# Shaping a minibinder against an HPr domain

The target was an HPr domain-containing protein from an unclassified member of Candidatus Omnitrophota. The binding site centred on a methionine-rich helix, flanked by loops, a strand and part of another helix.

The target sequence, possibly one domain of the protein: MVEKKLVIKNKSGLHARPAAIFVQIANKYDCEITVRKGNQKVNGKSIMGIMMLAAEMGSKIVIVAEGDDAVQAVQELESLLLSDNLENFDGKKEKKI

The starting minibinder, 88 residues long: SGGPLNEPQWRRLAAEVMEKAQEPVLPDPEPLRRQVAEWLAMVERLVRAPSLPGELRAFYRRRAADAEEVIRGLDREIAAQRRRRAAQ

Co-folded model of the target and the binder:
Amino acid sequence: MVEKKLVIKNKSGLHARPAAIFVQIANKYDCEITVRKGNQKVNGKSIMGIMMLAAEMGSKIVIVAEGDDAVQAVQELESLLLSDNLENFDGKKEKKI
Amino acid sequence: SGGPLNEPQWRRLAAEVMEKAQEPVLPDPEPLRRQVAEWLAMVERLVRAPSLPGELRAFYRRRAADAEEVIRGLDREIAAQRRRRAAQ
């Protein structure tokens, strides 16, 4: 189980397009993914759940992942939330470093 | 029916909106589109509640606008999938 507390630095926050990208990334992984903001807890693979978080830039959230690929999932989701470049996450293109 | 929601009713609907958002999502775009559309209908009904505080009304309107954008994206994906199948 991997738990990561972070502050959203993406200027757009988690609106429709960033929320869709978040869910696309989350669905690449087999692990269970949960996202919390305050007392709200949502399924990280649910676009409706992510939209209900209404997480703006500066929001404090916690990503919880459980499963064999949890570390990789959290790392990629963290990159999205800390990035100003949603264009770099459009589609499935991912550069391995 | 379709009458205006009083405060206990819109509070209950708001809870249902959150509960619906927690449901397991469907993996295929067509069932997912239906799931999002059903959720959107609940949000739109909530937005129309006369006693809903203005800040909550603005919040839910934004959620509805986001859901509409998601549905448009799903419609494009469904159409693209149908084109690929027809070309095979």

All structures and outcomes here were computed, and remain predictions unverified by measurement. Each candidate was made from the best design so far, called the parent, and compared with it. Substitutions always refer to the binder.

## The methionine patch and its rim

Candidate 1 was W39H+D66N. The binder's W39 had rested against the target's M48, M51 and M52, and D66 against target A16 and M51. Predicted binding went sharply downward, with no reliable pose. Histidine may have been too small and polar to cover the methionines, though D66N could share the blame.

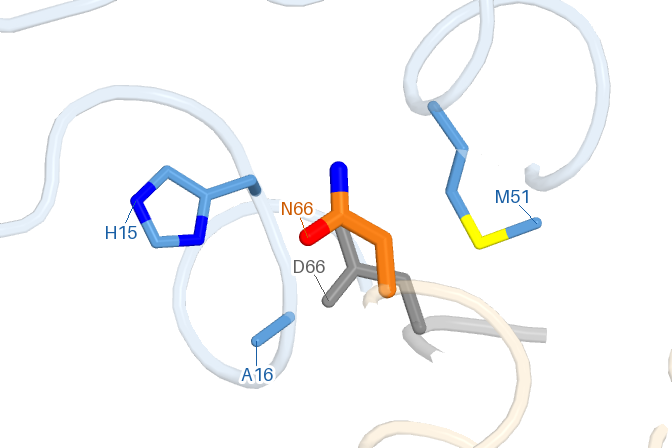
D66N near target H15, A16 and M51, with the old side chain gray, the new one orange and target residues blue. Each close-up shows one of several predicted models, with close polar atoms joined by dashes; the text follows the consensus of the predictions, so the two can differ.

Candidate 2, Q35F+E69L, replaced residues lying against target M48 and A16, respectively. The substitutions greatly reduced predicted affinity, and the binder could not be placed with confidence. Adding hydrophobic side chains beside hydrophobic target residues was apparently not enough.

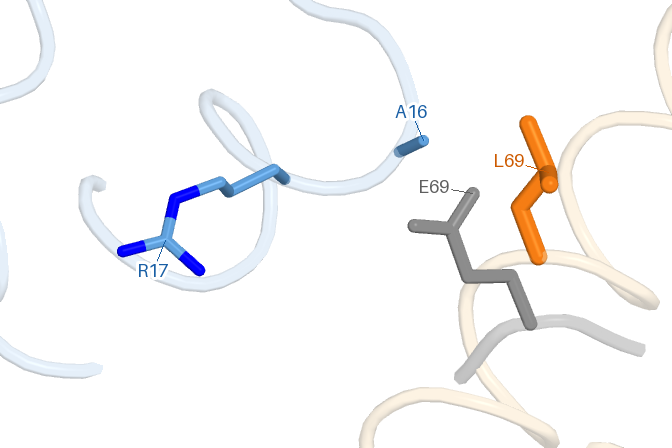
E69L beside target A16 and R17.

Candidate 3 was V17R+Q22V. V17 had touched target M52, while Q22 leaned on target V42 and hydrogen-bonded to the backbone of K41 and N43. Its modelled affinity came out far behind the parent's, with no dependable pose. Valine's side chain cannot make those bonds, and arginine put charge beside a methionine, so either could have hurt.

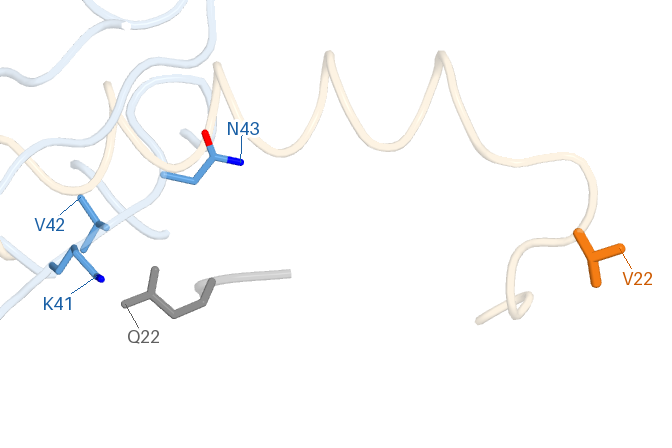
Q22V, laid onto the parent's pose, with target K41, V42 and N43.

Candidate 4 was V36F+R63Q. V36 had grazed target I47 and M48; R63 had hydrogen-bonded to target M51's backbone and lain against M52. The change greatly decreased expected affinity and left the pose uncertain. Glutamine may have lacked arginine's reach, or phenylalanine may have crowded the interface.

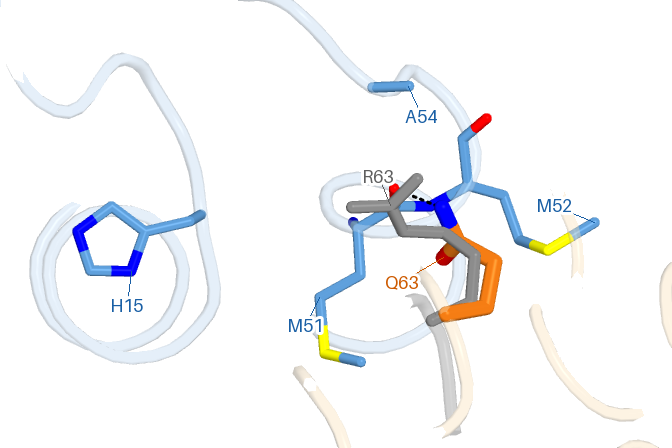
R63Q with target H15, M51, M52 and A54.

Candidate 5, A21G+Q35R, altered residues that both touched target M48, with A21's backbone also bonding to target S46. The predicted direction for binding was downward. G21 kept that bond and added one to target G49's backbone, but lost M48, which R35 still touched. Binder D66 also left target A16. Removing alanine's methyl group plausibly cost packing and helix stability.

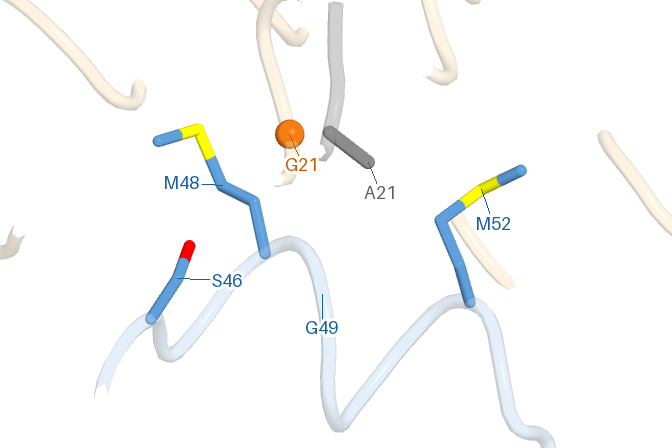
A21G among target S46, M48, G49 and M52.

Candidate 6 was E23Q+D66Y. E23 had brushed target N43 and S46, while D66 met A16 and M51. The pair strongly reduced computed affinity. Y66 lay against target H15 and M51, and Q23's backbone bonded to S46. Neighbouring binder residues gained contacts too, but V17 lost target M52 and F59 lost target A54. The bulky ring may have unsettled the central packing.

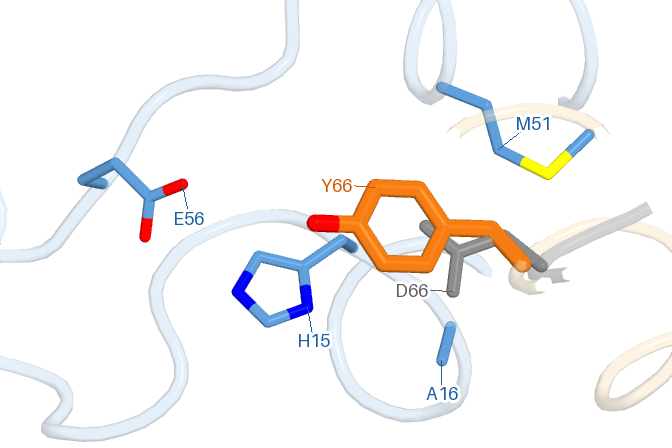
D66Y with target H15, A16, M51 and E56.

Candidate 7, K20S+D66L, replaced the same aspartate along with a lysine that skimmed target M48. Predicted affinity fell far behind the parent's. S20 stayed marginal, and L66 touched target H15, A16 and M51. Despite gains elsewhere, binder Q22 lost target V42 and F59 again lost A54. Position 66 perhaps needed aspartate's charge more than extra packing.

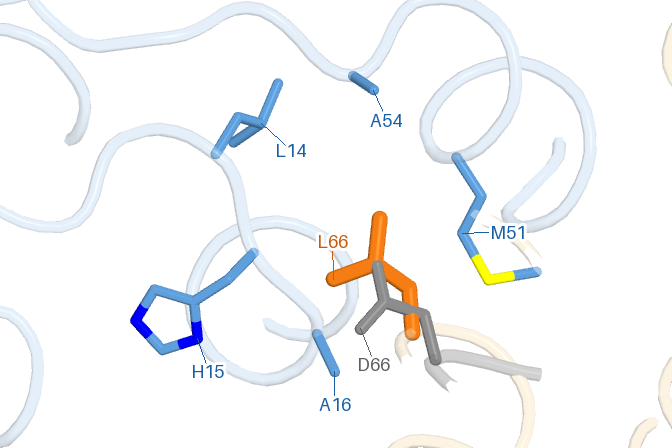
D66L with target H15, A16, M51 and A54.

Candidate 8, K20V+R63S, changed that peripheral lysine and the arginine bonded to target M51's backbone. This greatly decreased modelled affinity, and no trustworthy pose emerged. Serine was probably too short to stand in for arginine.

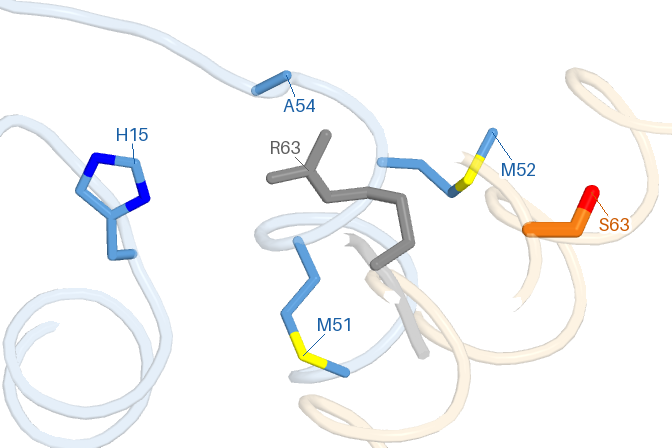
R63S, laid onto the parent's pose, near target M51, M52 and A54.

## The binder's loop and the helices beyond it

Candidate 9 was V25M+A67G. In the binder's loop, V25 had rested on target S46; in its third helix, A67 had scarcely reached target M51. Predicted binding moved sharply upward, and this became the parent. M25 lay against target V23 and formed a backbone-to-backbone hydrogen bond with K45, while G67 stayed marginal. The backbones of binder Q22 and E23 bonded to target N43 and S46, as Q22 released K41 and V42. Methionine's reach may have seated the loop better, although its effect was not separated from glycine's.

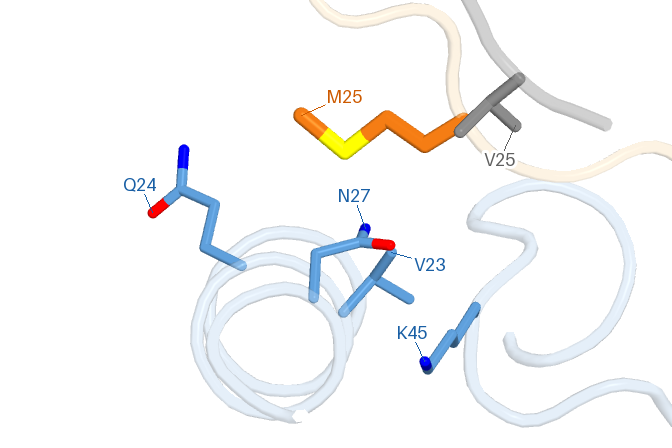
V25M, with the old binder laid onto the new pose, near target V23, N27 and K45.

Candidate 10 was D66W+E69M. In the new parent, D66 touched target H15, A16 and M51, and E69 touched A16. The substitutions greatly reduced expected affinity. M69 kept its contact, while W66 traded target M51 for A54. Excess bulk or the loss of both negative charges could have been responsible.

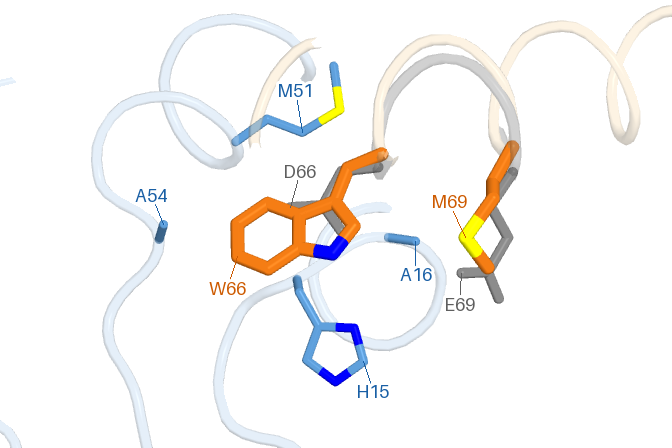
D66W+E69M with target H15, A16, M51 and A54.

Candidate 11, P24N+E77Y, involved only glancing contacts: P24 with target N43, K45 and S46, and E77 with target I97. Its computed affinity came out far behind the parent's, and its placement was unresolved. Those faint contacts did not explain the loss, though proline may have stiffened the loop.

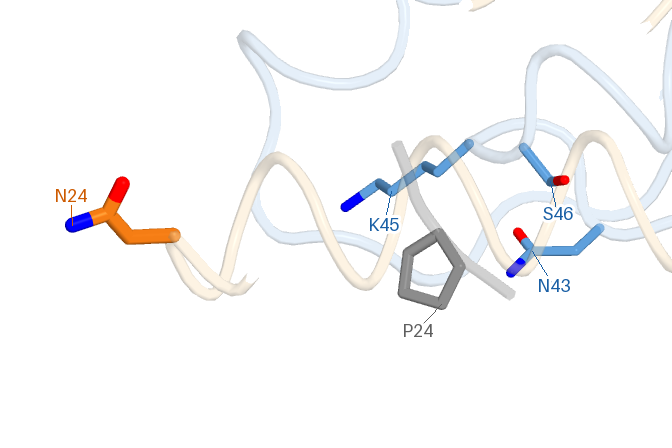
P24N, laid onto the parent's pose, beside target N43, K45 and S46.

Candidate 12 was L32H+R62G. L32 had grazed target I47, and R62 had no consistent target partner. The change increased predicted affinity, and both substitutions were carried forward. H32 still only brushed I47 and G62 made no lasting contact, but binder M25 gained target N27 and D66 hydrogen-bonded to target H15. The benefit was presumably indirect.

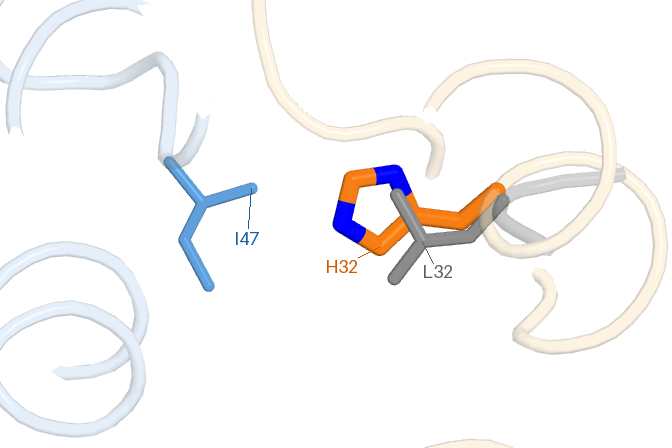
L32H beside target I47.

## The binder's first and third helices

Candidate 13 was A21I+D66E. A21 had nestled against target M48, its backbone bonded to S46 and G49; D66 had bonded to target H15 and touched M51. Modelled binding headed steeply downward. I21 touched target M48, G49 and M52 but lost the G49 bond, while E66 kept aspartate's contacts and bonded to A16's backbone. Binder M18 and F59 lost target M52 and A54, respectively, suggesting that the larger side chains displaced other packing.

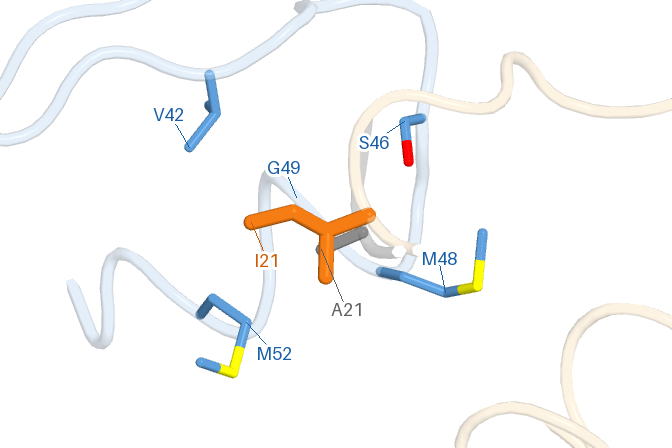
A21I among target S46, M48, G49 and M52.

Candidate 14 was R63E+R84Y. R63 had bonded to target M51's backbone and lain across M52 and A54; R84 had no regular contact. The pair greatly reduced predicted affinity. Neither new residue engaged the target steadily, the pose shifted, and binder M25 lost target N27. Like glutamine and serine, glutamate probably could not replace a long hydrogen-bond donor.

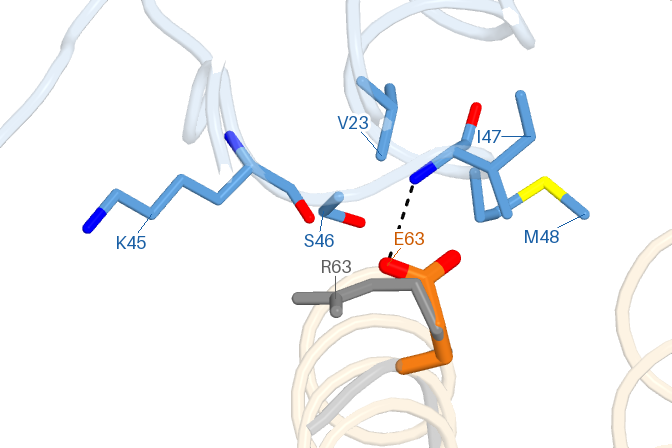
R63E, with the old binder laid onto the new pose, and target V23, K45, S46, I47 and M48.

Candidate 15, A21L+D66L, again replaced the alanine beside target M48 and the aspartate bonded to target H15. Expected affinity trailed the parent's by a wide margin, with no convincing pose. Leucine may have overfilled position 21, and at 66 its side chain could not hydrogen-bond.

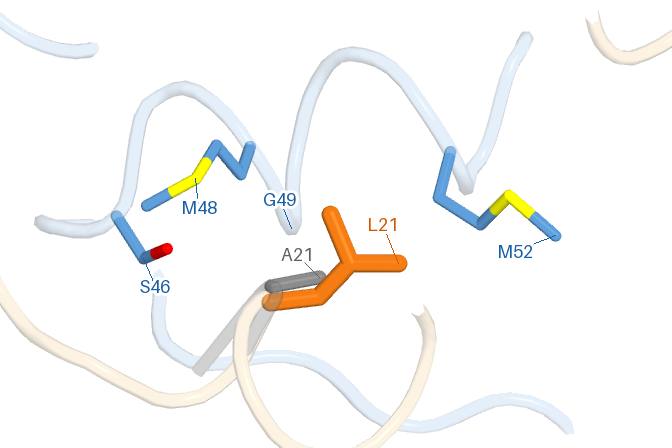
A21L with target S46, M48, G49 and M52.

Candidate 16 was G67Y+R84Q. G67 had only skimmed target M51, and R84 had no stable target contact. The change sharply decreased computed affinity and left the binding arrangement uncertain. There was probably too little room for a ring at position 67.

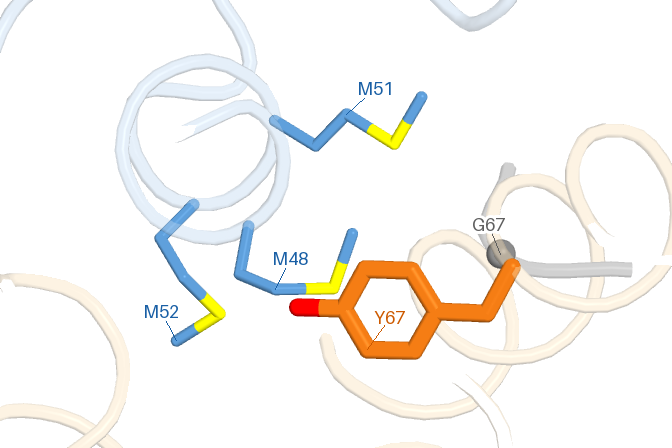
G67Y near target M48, M51 and M52.

Candidate 17 was V17I+K20L, where V17 had leaned on target M52 and K20 had brushed M48. Predicted binding moved downward. I17 and L20 kept the same contacts, leaving the decline unexplained.

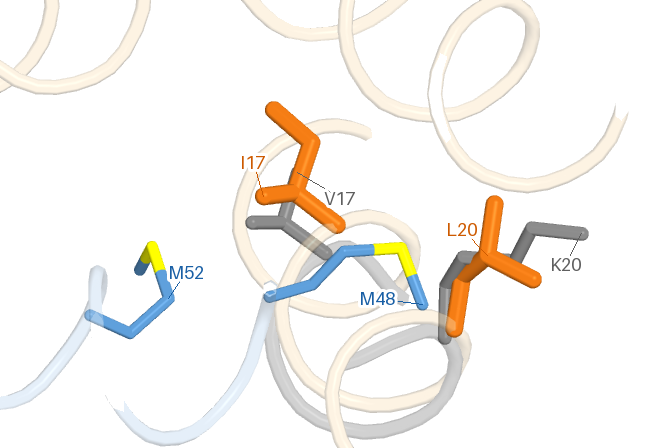
V17I+K20L beside target M48 and M52.

## What the target wants from a binder

The best design was candidate 12, carrying V25M+L32H+R62G+A67G, and its predicted binding ranked far above that of the start.

Its sequence: SGGPLNEPQWRRLAAEVMEKAQEPMLPDPEPHRRQVAEWLAMVERLVRAPSLPGELRAFYRGRAADGEEVIRGLDREIAAQRRRRAAQ

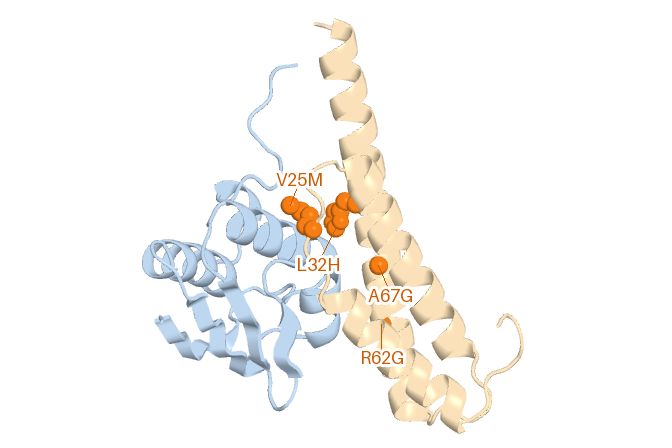
The final complex, with the target pale blue, the binder pale orange and side chains differing from the start as orange spheres.

The predictions favored a largely hydrophobic cover over the target's M48, M51 and M52, supplied by binder V17, M18, A21, W39, F59 and V70, with Q35 and E69 at the edges. Around it they favored specific polar partners: Q22 for target N43's backbone, a long R63 for target M51's backbone, and a short, acidic D66 for target H15. In the loop, they favored keeping P24 and having a long, flexible M25 reach target V23 and N27.

They disfavored bulk at binder positions 21 and 67, with alanine also faring better than glycine at 21, and they disfavored every candidate that replaced Q22, W39, R63 or D66. Because substitutions always came in pairs, these preferences remain inferences, best supported at 21, 63 and 66, where several different replacements pointed the same way.